The site on this target, a RelE/ParE family toxin from a type II toxin-antitoxin system of Planctomycetota, poses a problem of mixed chemistry. Leucine and phenylalanine side chains lie among glutamates and other polar groups, on a largely helical surface edged by strand. A binder has to cover the nonpolar parts without depriving the polar ones of water or a bonding partner.

Target sequence: MSLRLVILPRAELDVAAIFNYIHERNAKGALDWLTAFEVASTKTVNFPESYSLAPEDLSLNRQVRQFFFRTRKGHMYRGLFVVVGDELRVLRVRGKGQPPLAEDELDDSE

Starting binder, a 77-residue minibinder: DIQSQMEEVDGYVSQLSQALKEGDADKAKQIKKDAKEAIKNFTAPEGWTETMKSLLRRVIAYGLDKKMKRIAEKAAQ

Computed backbone of the complex, before any changes:
Amino acid sequence: MSLRLVILPRAELDVAAIFNYIHERNAKGALDWLTAFEVASTKTVNFPESYSLAPEDLSLNRQVRQFFFRTRKGHMYRGLFVVVGDELRVLRVRGKGQPPLAEDELDDSE
Amino acid sequence: DIQSQMEEVDGYVSQLSQALKEGDADKAKQIKKDAKEAIKNFTAPEGWTETMKSLLRRVIAYGLDKKMKRIAEKAAQ
Repeated sequence: MSLRLVILPRAELDVAAIFNYIHERNAKGALDWLTAFEVASTKTVNFPESYSLAPEDLSLNRQVRQFFFRTRKGHMYRGLFVVVGDELRVLRVRGKGQPPLAEDELDDSE
Repeated sequence: DIQSQMEEVDGYVSQLSQALKEGDADKAKQIKKDAKEAIKNFTAPEGWTETMKSLLRRVIAYGLDKKMKRIAEKAAQ
């Protein structure tokens, strides 16, 4: 029942882009945002099936789920994930309200 | 603690910009090396897993690399 959190390469790039975008405007806010991501992603490991399927999964049927996070004054973000074996793999991180991703944007391989 | 480490990394960006304005390529190389070393020694928040500590360092390194490439491209214009 113990899942290992894995941040896949495209999700890492997403996190890097968002973090650095915020950092250029508010260095403290960037750290708060990354901390919110850390809290939400590590919490997701405990009960991954309690998280809703992502809109992207309607056309993929791969059990792609999502978790949401934000800082107190920030915009809402979501992490898209799948469970593969003993791994919870974060595929992408996006702002809420961005269009659903295409299949080739949700590669779950390392 | 992380805030002060990030300020140090941002300081390297400023130092690189200055070294390139002076045309000091050797200084620019040393600044890049020092910045990468500082990131390797980055201290993550208490209680973070190794996965998240590694993510933090890579995220900071990505941003630094982008800023330094942009500065170097402007200096070459």

All structures and outcomes here come from computational prediction, and none is a laboratory measurement.

At the start, the binder's helix 1 meets target Phe19, His23 and Leu31, its loop residue Trp48 lies over target Leu34, Thr35 and Glu38, and its helix 3 runs from target Phe37 past Glu12 to Asn20. Mutations are always in the binder. Each round is compared with the reference, the best design so far, which is initially the starting binder.

## Round 1: L55E and L56V

L55E with L56V is predicted to destabilize the complex severely. In the reference's helix 3, Leu55 touches target Ile7, Glu12 and Phe37, and Leu56 touches target Leu34. The variant cannot be placed reliably, so its contacts are unknown. An acid facing nonpolar residues and another acid is a plausible liability, though the shorter valine may also contribute.

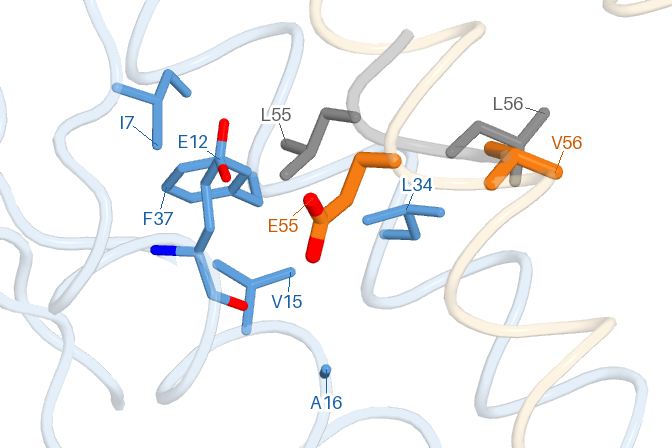
L55E and L56V near target Ile7, Glu12, Leu34 and Phe37, with old side chains gray, new ones orange and target residues blue. These views use one predicted model apiece and draw its polar contacts as dashes; some don't hold up in repeat predictions, and the text doesn't count them.

## Round 2: M6S and M52D

Computed binding falls sharply with M6S and M52D. In helix 1, Ser6 trades methionine's packing against target Phe19, His23 and Leu31 for a hydrogen bond to His23. In helix 3, Asp52 gives up target Phe37 and brings a negative charge close to target Glu38. Both lost nonpolar cover and repulsion could be responsible.

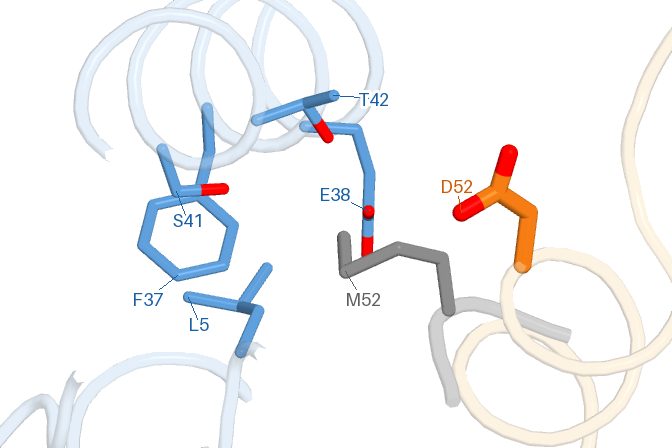
M52D with target Phe37, Glu38 and Ser41.

## Round 3: W48Y and K67V

The W48Y, K67V variant ranks far worse. Tyr48 hydrogen-bonds to target Thr35 and stays against Glu38, but no longer reaches Leu34 as tryptophan does. Val67, in helix 3, loses only lysine's glancing contact with target His23, making the smaller ring in the loop the likelier cause.

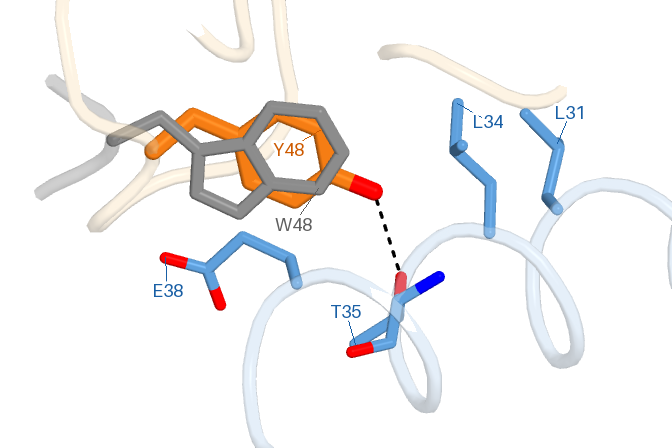
W48Y with target Leu34, Thr35 and Glu38.

## Round 4: D10S and L55R

With D10S and L55R, the binder is predicted to bind much worse. Ser10 drops aspartate's hydrogen bond from helix 1 to target His23. Arg55 forms salt bridges with target Glu12 and Glu38 and touches Leu34, but leaves Ile7 and Phe37, while binder Met52 also loses Phe37. The new charge pairs apparently cannot make up for what is lost.

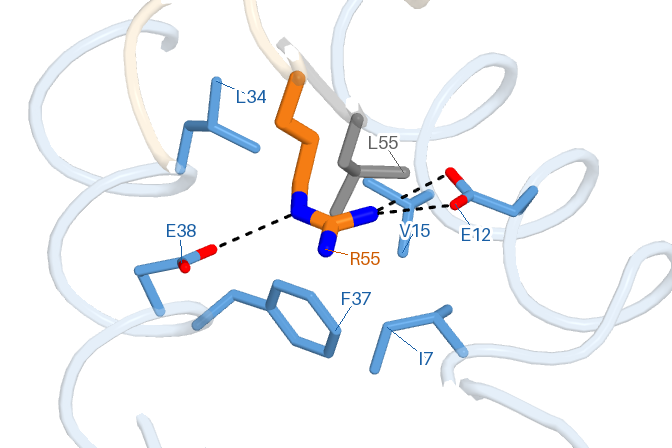
L55R among target Ile7, Glu12, Phe37 and Glu38.

## Round 5: W48R and G63N

Together, W48R and G63N are predicted to be strongly deleterious. Arg48 pairs with target Glu38 but abandons Leu34 and Thr35. In helix 3, Asn63 hydrogen-bonds to target Asn20, which glycine only grazes. Binder Met52 and Val59 also lose target Phe37 and Val15, respectively. Again, added polar bonds seem a poor exchange for nonpolar packing.

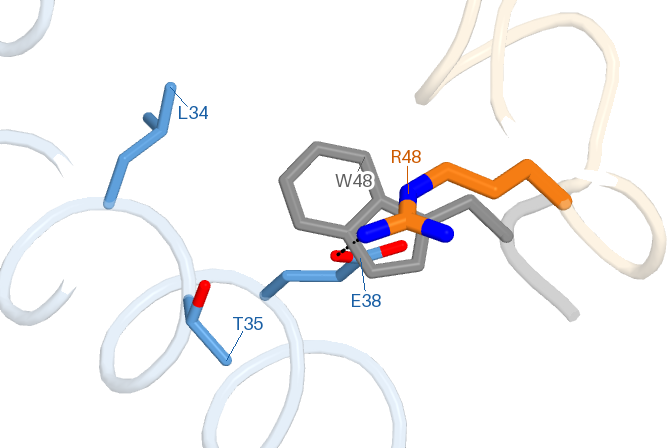
W48R beside target Leu34, Thr35 and Glu38.

## Round 6: T51V and R58L

T51V with R58L is predicted to be neutral, and the reference stays. Both sit in helix 3. Val51, like threonine, only brushes target Leu5 and Ile7. Leu58 still rests against target Glu12 but cannot form arginine's salt bridge, which therefore looks dispensable here, perhaps because water competes well for those charges.

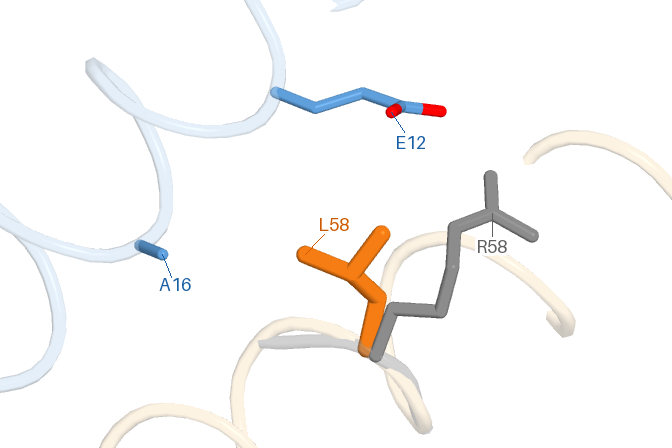
R58L with target Glu12 and Ala16.

## Round 7: L55S and R58L

Combining L55S with R58L sends computed binding far down. No dependable binding geometry emerges. Since R58L is tolerated in round 6, suspicion falls on Ser55, which is probably too small and polar to replace leucine against target Ile7 and Phe37.

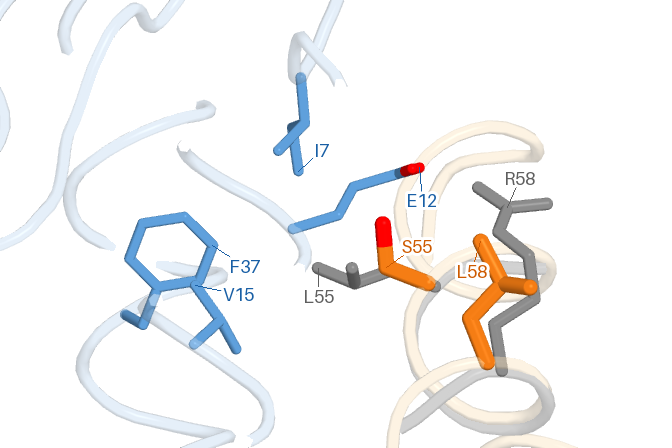
L55S and R58L near target Ile7, Glu12 and Phe37.

## Round 8: W48H and R58H

W48H and R58H are predicted to destabilize the complex greatly. His48 hydrogen-bonds to target Glu38 but loses tryptophan's broad contact over Leu34 and Thr35. His58 touches target Glu12 without a salt bridge, and binder Ile60 slips off target Phe19. Given round 6, the loss of tryptophan is a more persuasive explanation than the missing bridge.

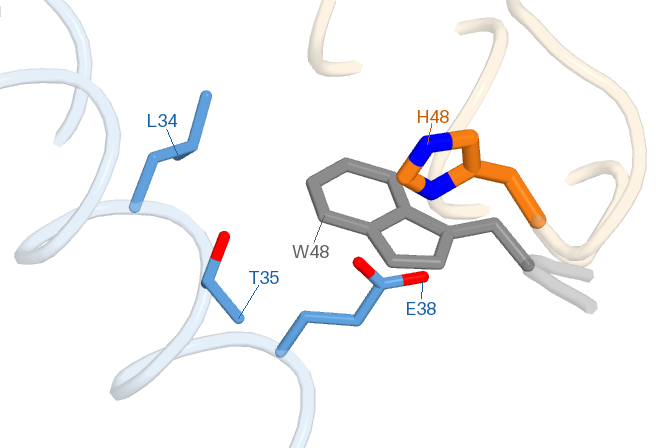
W48H with target Leu34, Thr35 and Glu38.

## Round 9: W48Y and Y62F

Pairing W48Y with Y62F ranks far below the reference. Tyr48 hydrogen-bonds to the side chain and backbone of target Thr35 and touches Glu38, yet again misses Leu34. In helix 3, Phe62 keeps tyrosine's contact with target Ala16 and adds Leu13. Two similar results with different partners suggest that tyrosine cannot stand in for tryptophan's larger ring system.

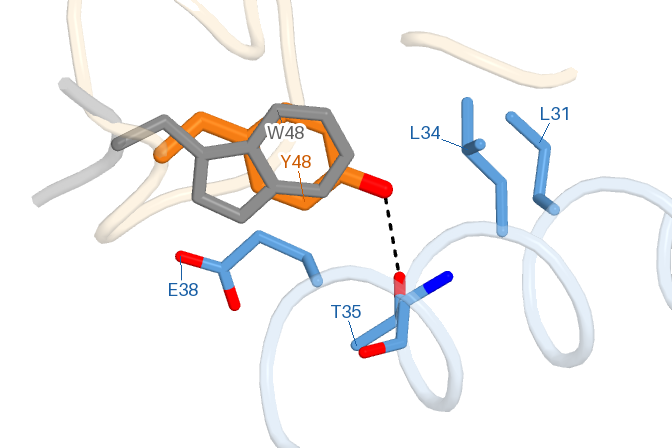
W48Y alongside target Leu31, Leu34, Thr35 and Glu38.

## Round 10: Q3K and M52F

Computed binding is essentially unchanged by Q3K and M52F, so neither is kept. In helix 1, Lys3 loses glutamine's contact with target Leu31. Phe52 retains target Phe37 and Glu38 and extends to the strand residues Leu5 and Ile7, while binder Leu55 loses Ile7. The ring appears to fit, but may partly take over its neighbor's contact.

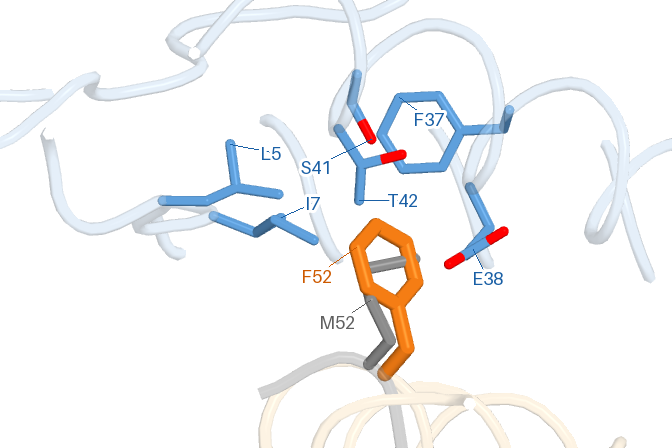
M52F among target Leu5, Ile7, Phe37 and Glu38.

## Round 11: Q3G and I60V

The Q3G, I60V variant ranks about level with the reference and is set aside. Gly3 has only marginal contact with target Leu31, while Val60 in helix 3 still meets target Phe19. Glutamine's side chain seems to contribute little, and a slightly smaller hydrophobic residue appears sufficient at position 60.

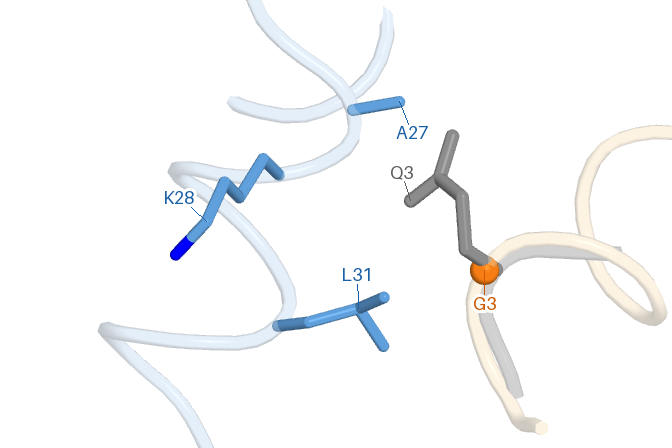
Q3G near target Ala27, Lys28 and Leu31.

## Round 12: L55F and R58N

L55F with R58N is predicted to bind far worse. Phe55 keeps leucine's partners and adds target Val15, and Asn58 replaces the salt bridge to target Glu12 with a hydrogen bond. However, binder Trp48 and Leu56 both lose target Leu34, and binder Val59 loses Val15. The bulkier ring may keep its neighbors from seating properly.

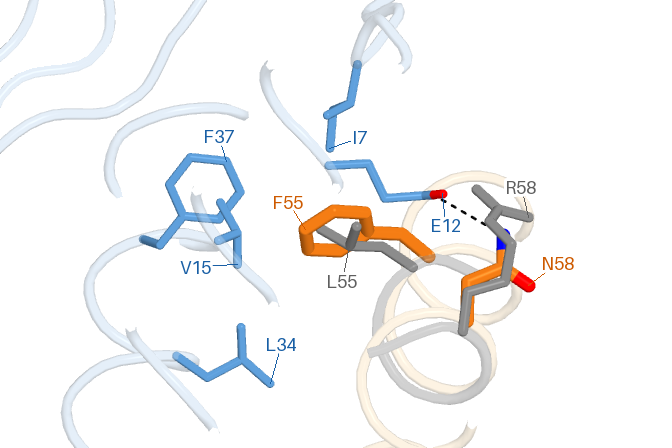
L55F and R58N with target Ile7, Glu12, Val15 and Phe37.

## Round 13: A44G and Y62Q

A44G and Y62Q are predicted to be neutral as a pair, and the reference stands. Loop position 44 has no persistent target contact with either residue. Gln62 lies against target Ala16 as tyrosine does, so an aromatic ring seems unnecessary there. Binder Asp10 loses its hydrogen bond to target His23 at no evident cost.

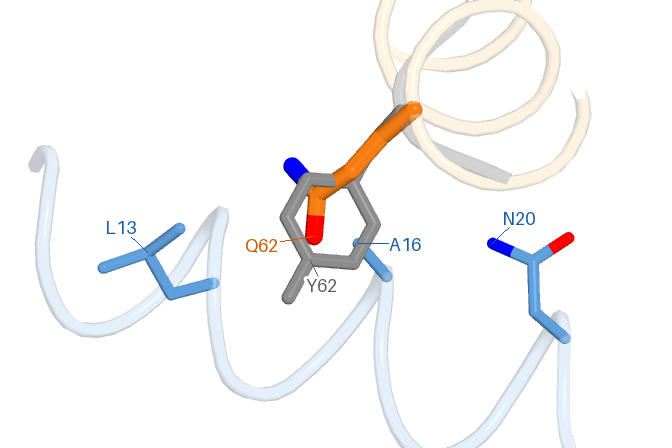
Y62Q with target Leu13, Ala16 and Asn20.

## Round 14: M52F and L55F

Introducing M52F and L55F together lowers computed binding steeply. Phe52 adds target Leu5, Ile7 and Thr42, and Phe55 adds Val15, but binder Leu56 and Val59 again lose target Leu34 and Val15, respectively. With M52F tolerated in round 10, this points to Phe55, or to crowding between the rings. Shape seems to matter at position 55 as well as hydrophobicity.

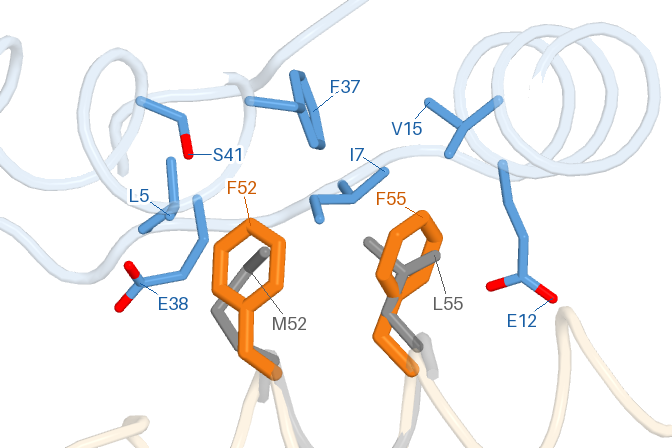
M52F and L55F against target Leu5, Ile7, Val15 and Phe37.

## Round 15: M6L and D10P

M6L with D10P is predicted to stabilize the complex, and this variant becomes the reference. Leu6 keeps target Phe19 and His23, releases Leu31 and gains a backbone hydrogen bond with His23. Pro10 makes no lasting target contact, so aspartate's bond to His23 disappears. Binder Val9 now reaches target His23 and binder Lys67 reaches Glu24, though binder Val59 loses Val15. Proline tends to distort helices and might help reseat helix 1, but the two mutations' contributions cannot be separated.

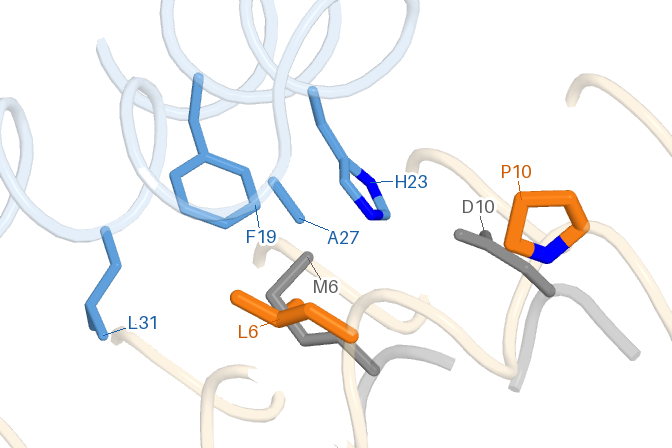
M6L and D10P near target Phe19, His23 and Leu31.

## Round 16: L6T and V59W

Against the new reference, L6T with V59W ranks far worse. The prediction yields no trustworthy arrangement of the complex. In the reference, Val59 of helix 3 sits against target Ala16 and Phe19, with a backbone hydrogen bond to Asn20. Tryptophan may be too large there, and Thr6 may cover target Phe19 less well than leucine.

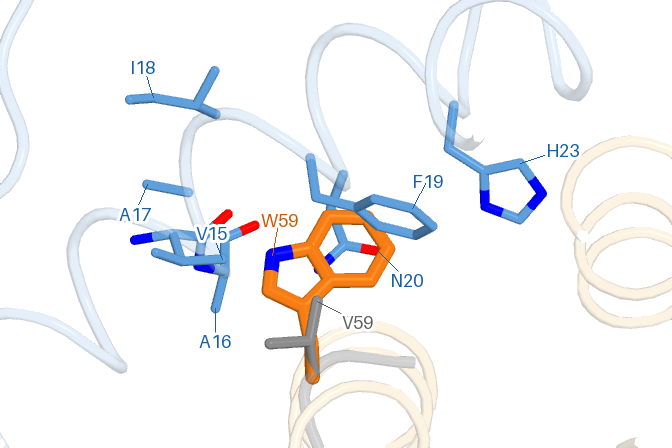
V59W laid onto the earlier design's pose, with target Ala16, Phe19 and Asn20.

## Round 17: R58I and G63A

R58I and G63A are predicted to be highly deleterious. Ile58 loses the salt bridge and hardly reaches target Glu12, while Ala63 settles against target Phe19 and Asn20. The backbone hydrogen bonds linking binder Leu6 to target His23 and binder Val59 to target Asn20 both vanish. Even a methyl at position 63 may shift the helices, although isoleucine's poor reach could also matter.

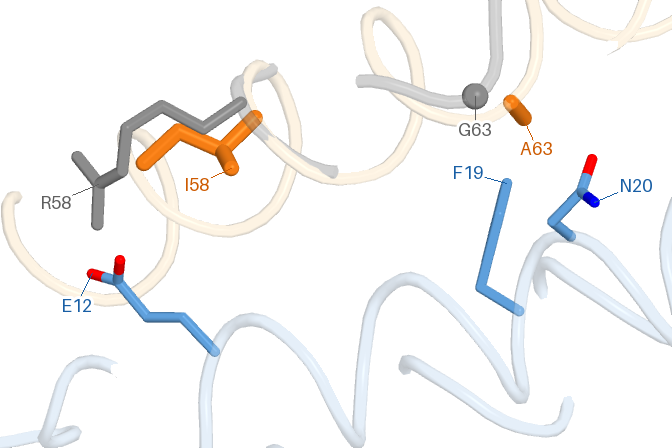
G63A and R58I with target Glu12, Phe19 and Asn20.

## Round 18: L55K and Y62W

Computed binding drops heavily with L55K and Y62W. The binder's position is too uncertain to assign contacts. Lys55 would put a charge where leucine covers target Ile7 and Phe37, a likely penalty despite nearby Glu12. The bulk of Trp62, where tyrosine meets target Leu13 and Ala16, cannot be ruled out.

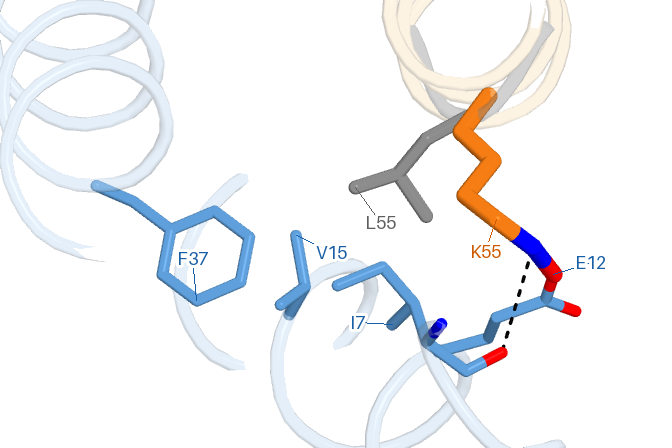
L55K near target Ile7, Glu12 and Phe37.

## Round 19: I2L and Q5E

With I2L and Q5E, the binder is predicted to bind better, and both mutations join the reference. In helix 1, Leu2 touches target Leu31 as isoleucine does, and neither glutamine nor glutamate at binder position 5 holds a target contact. The contacts do not explain the gain. Both new residues generally suit the start of a helix, so the effect may be indirect.

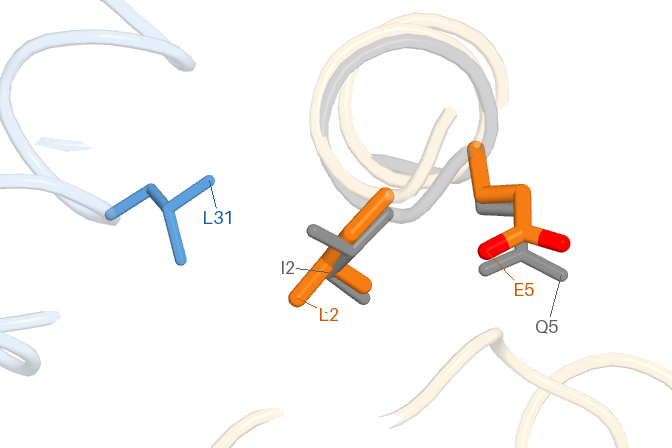
I2L and Q5E with target Leu31.

## The final design

The best design overall carries I2L, Q5E, M6L and D10P, all in helix 1. It ranks better than the start, and its interface is predicted with confidence.

Final sequence: DLQSELEEVPGYVSQLSQALKEGDADKAKQIKKDAKEAIKNFTAPEGWTETMKSLLRRVIAYGLDKKMKRIAEKAAQ

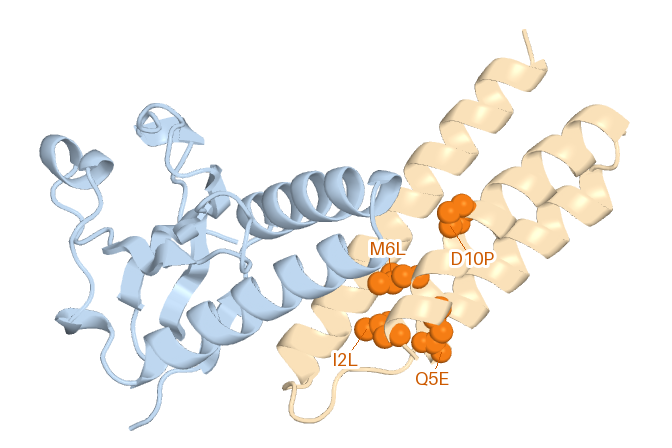
The whole final complex, with the target pale blue, the binder pale orange and side chains that differ from the start as orange spheres.

## What this target wants

The predictions favor a closely fitted nonpolar core: binder Trp48 over target Leu34, Thr35 and Glu38, and binder Leu55 against target Ile7 and Phe37. Every variant replacing either ranks far worse, although each carries a second mutation. Binder position 52 appears to need a hydrophobic residue, methionine or phenylalanine, beside target Phe37.

Around target Phe19, Asn20 and His23, the predictions favor binder Leu6, a compact Val59, isoleucine or valine at 60, and glycine at 63. Binder Leu2 and Leu56 cover target Leu31 and Leu34, respectively. The evidence supports Leu6 with Pro10, and Leu2 with Glu5, only as pairs. Binder positions 3, 44, 51, 58 and 62 each tolerate some change.

The predictions argue against charged, small polar or aromatic residues at binder position 55, an acid facing target Glu38, and added bulk at binder positions 59 and 63. Above all, they disfavor giving up nonpolar packing to gain a hydrogen bond or salt bridge.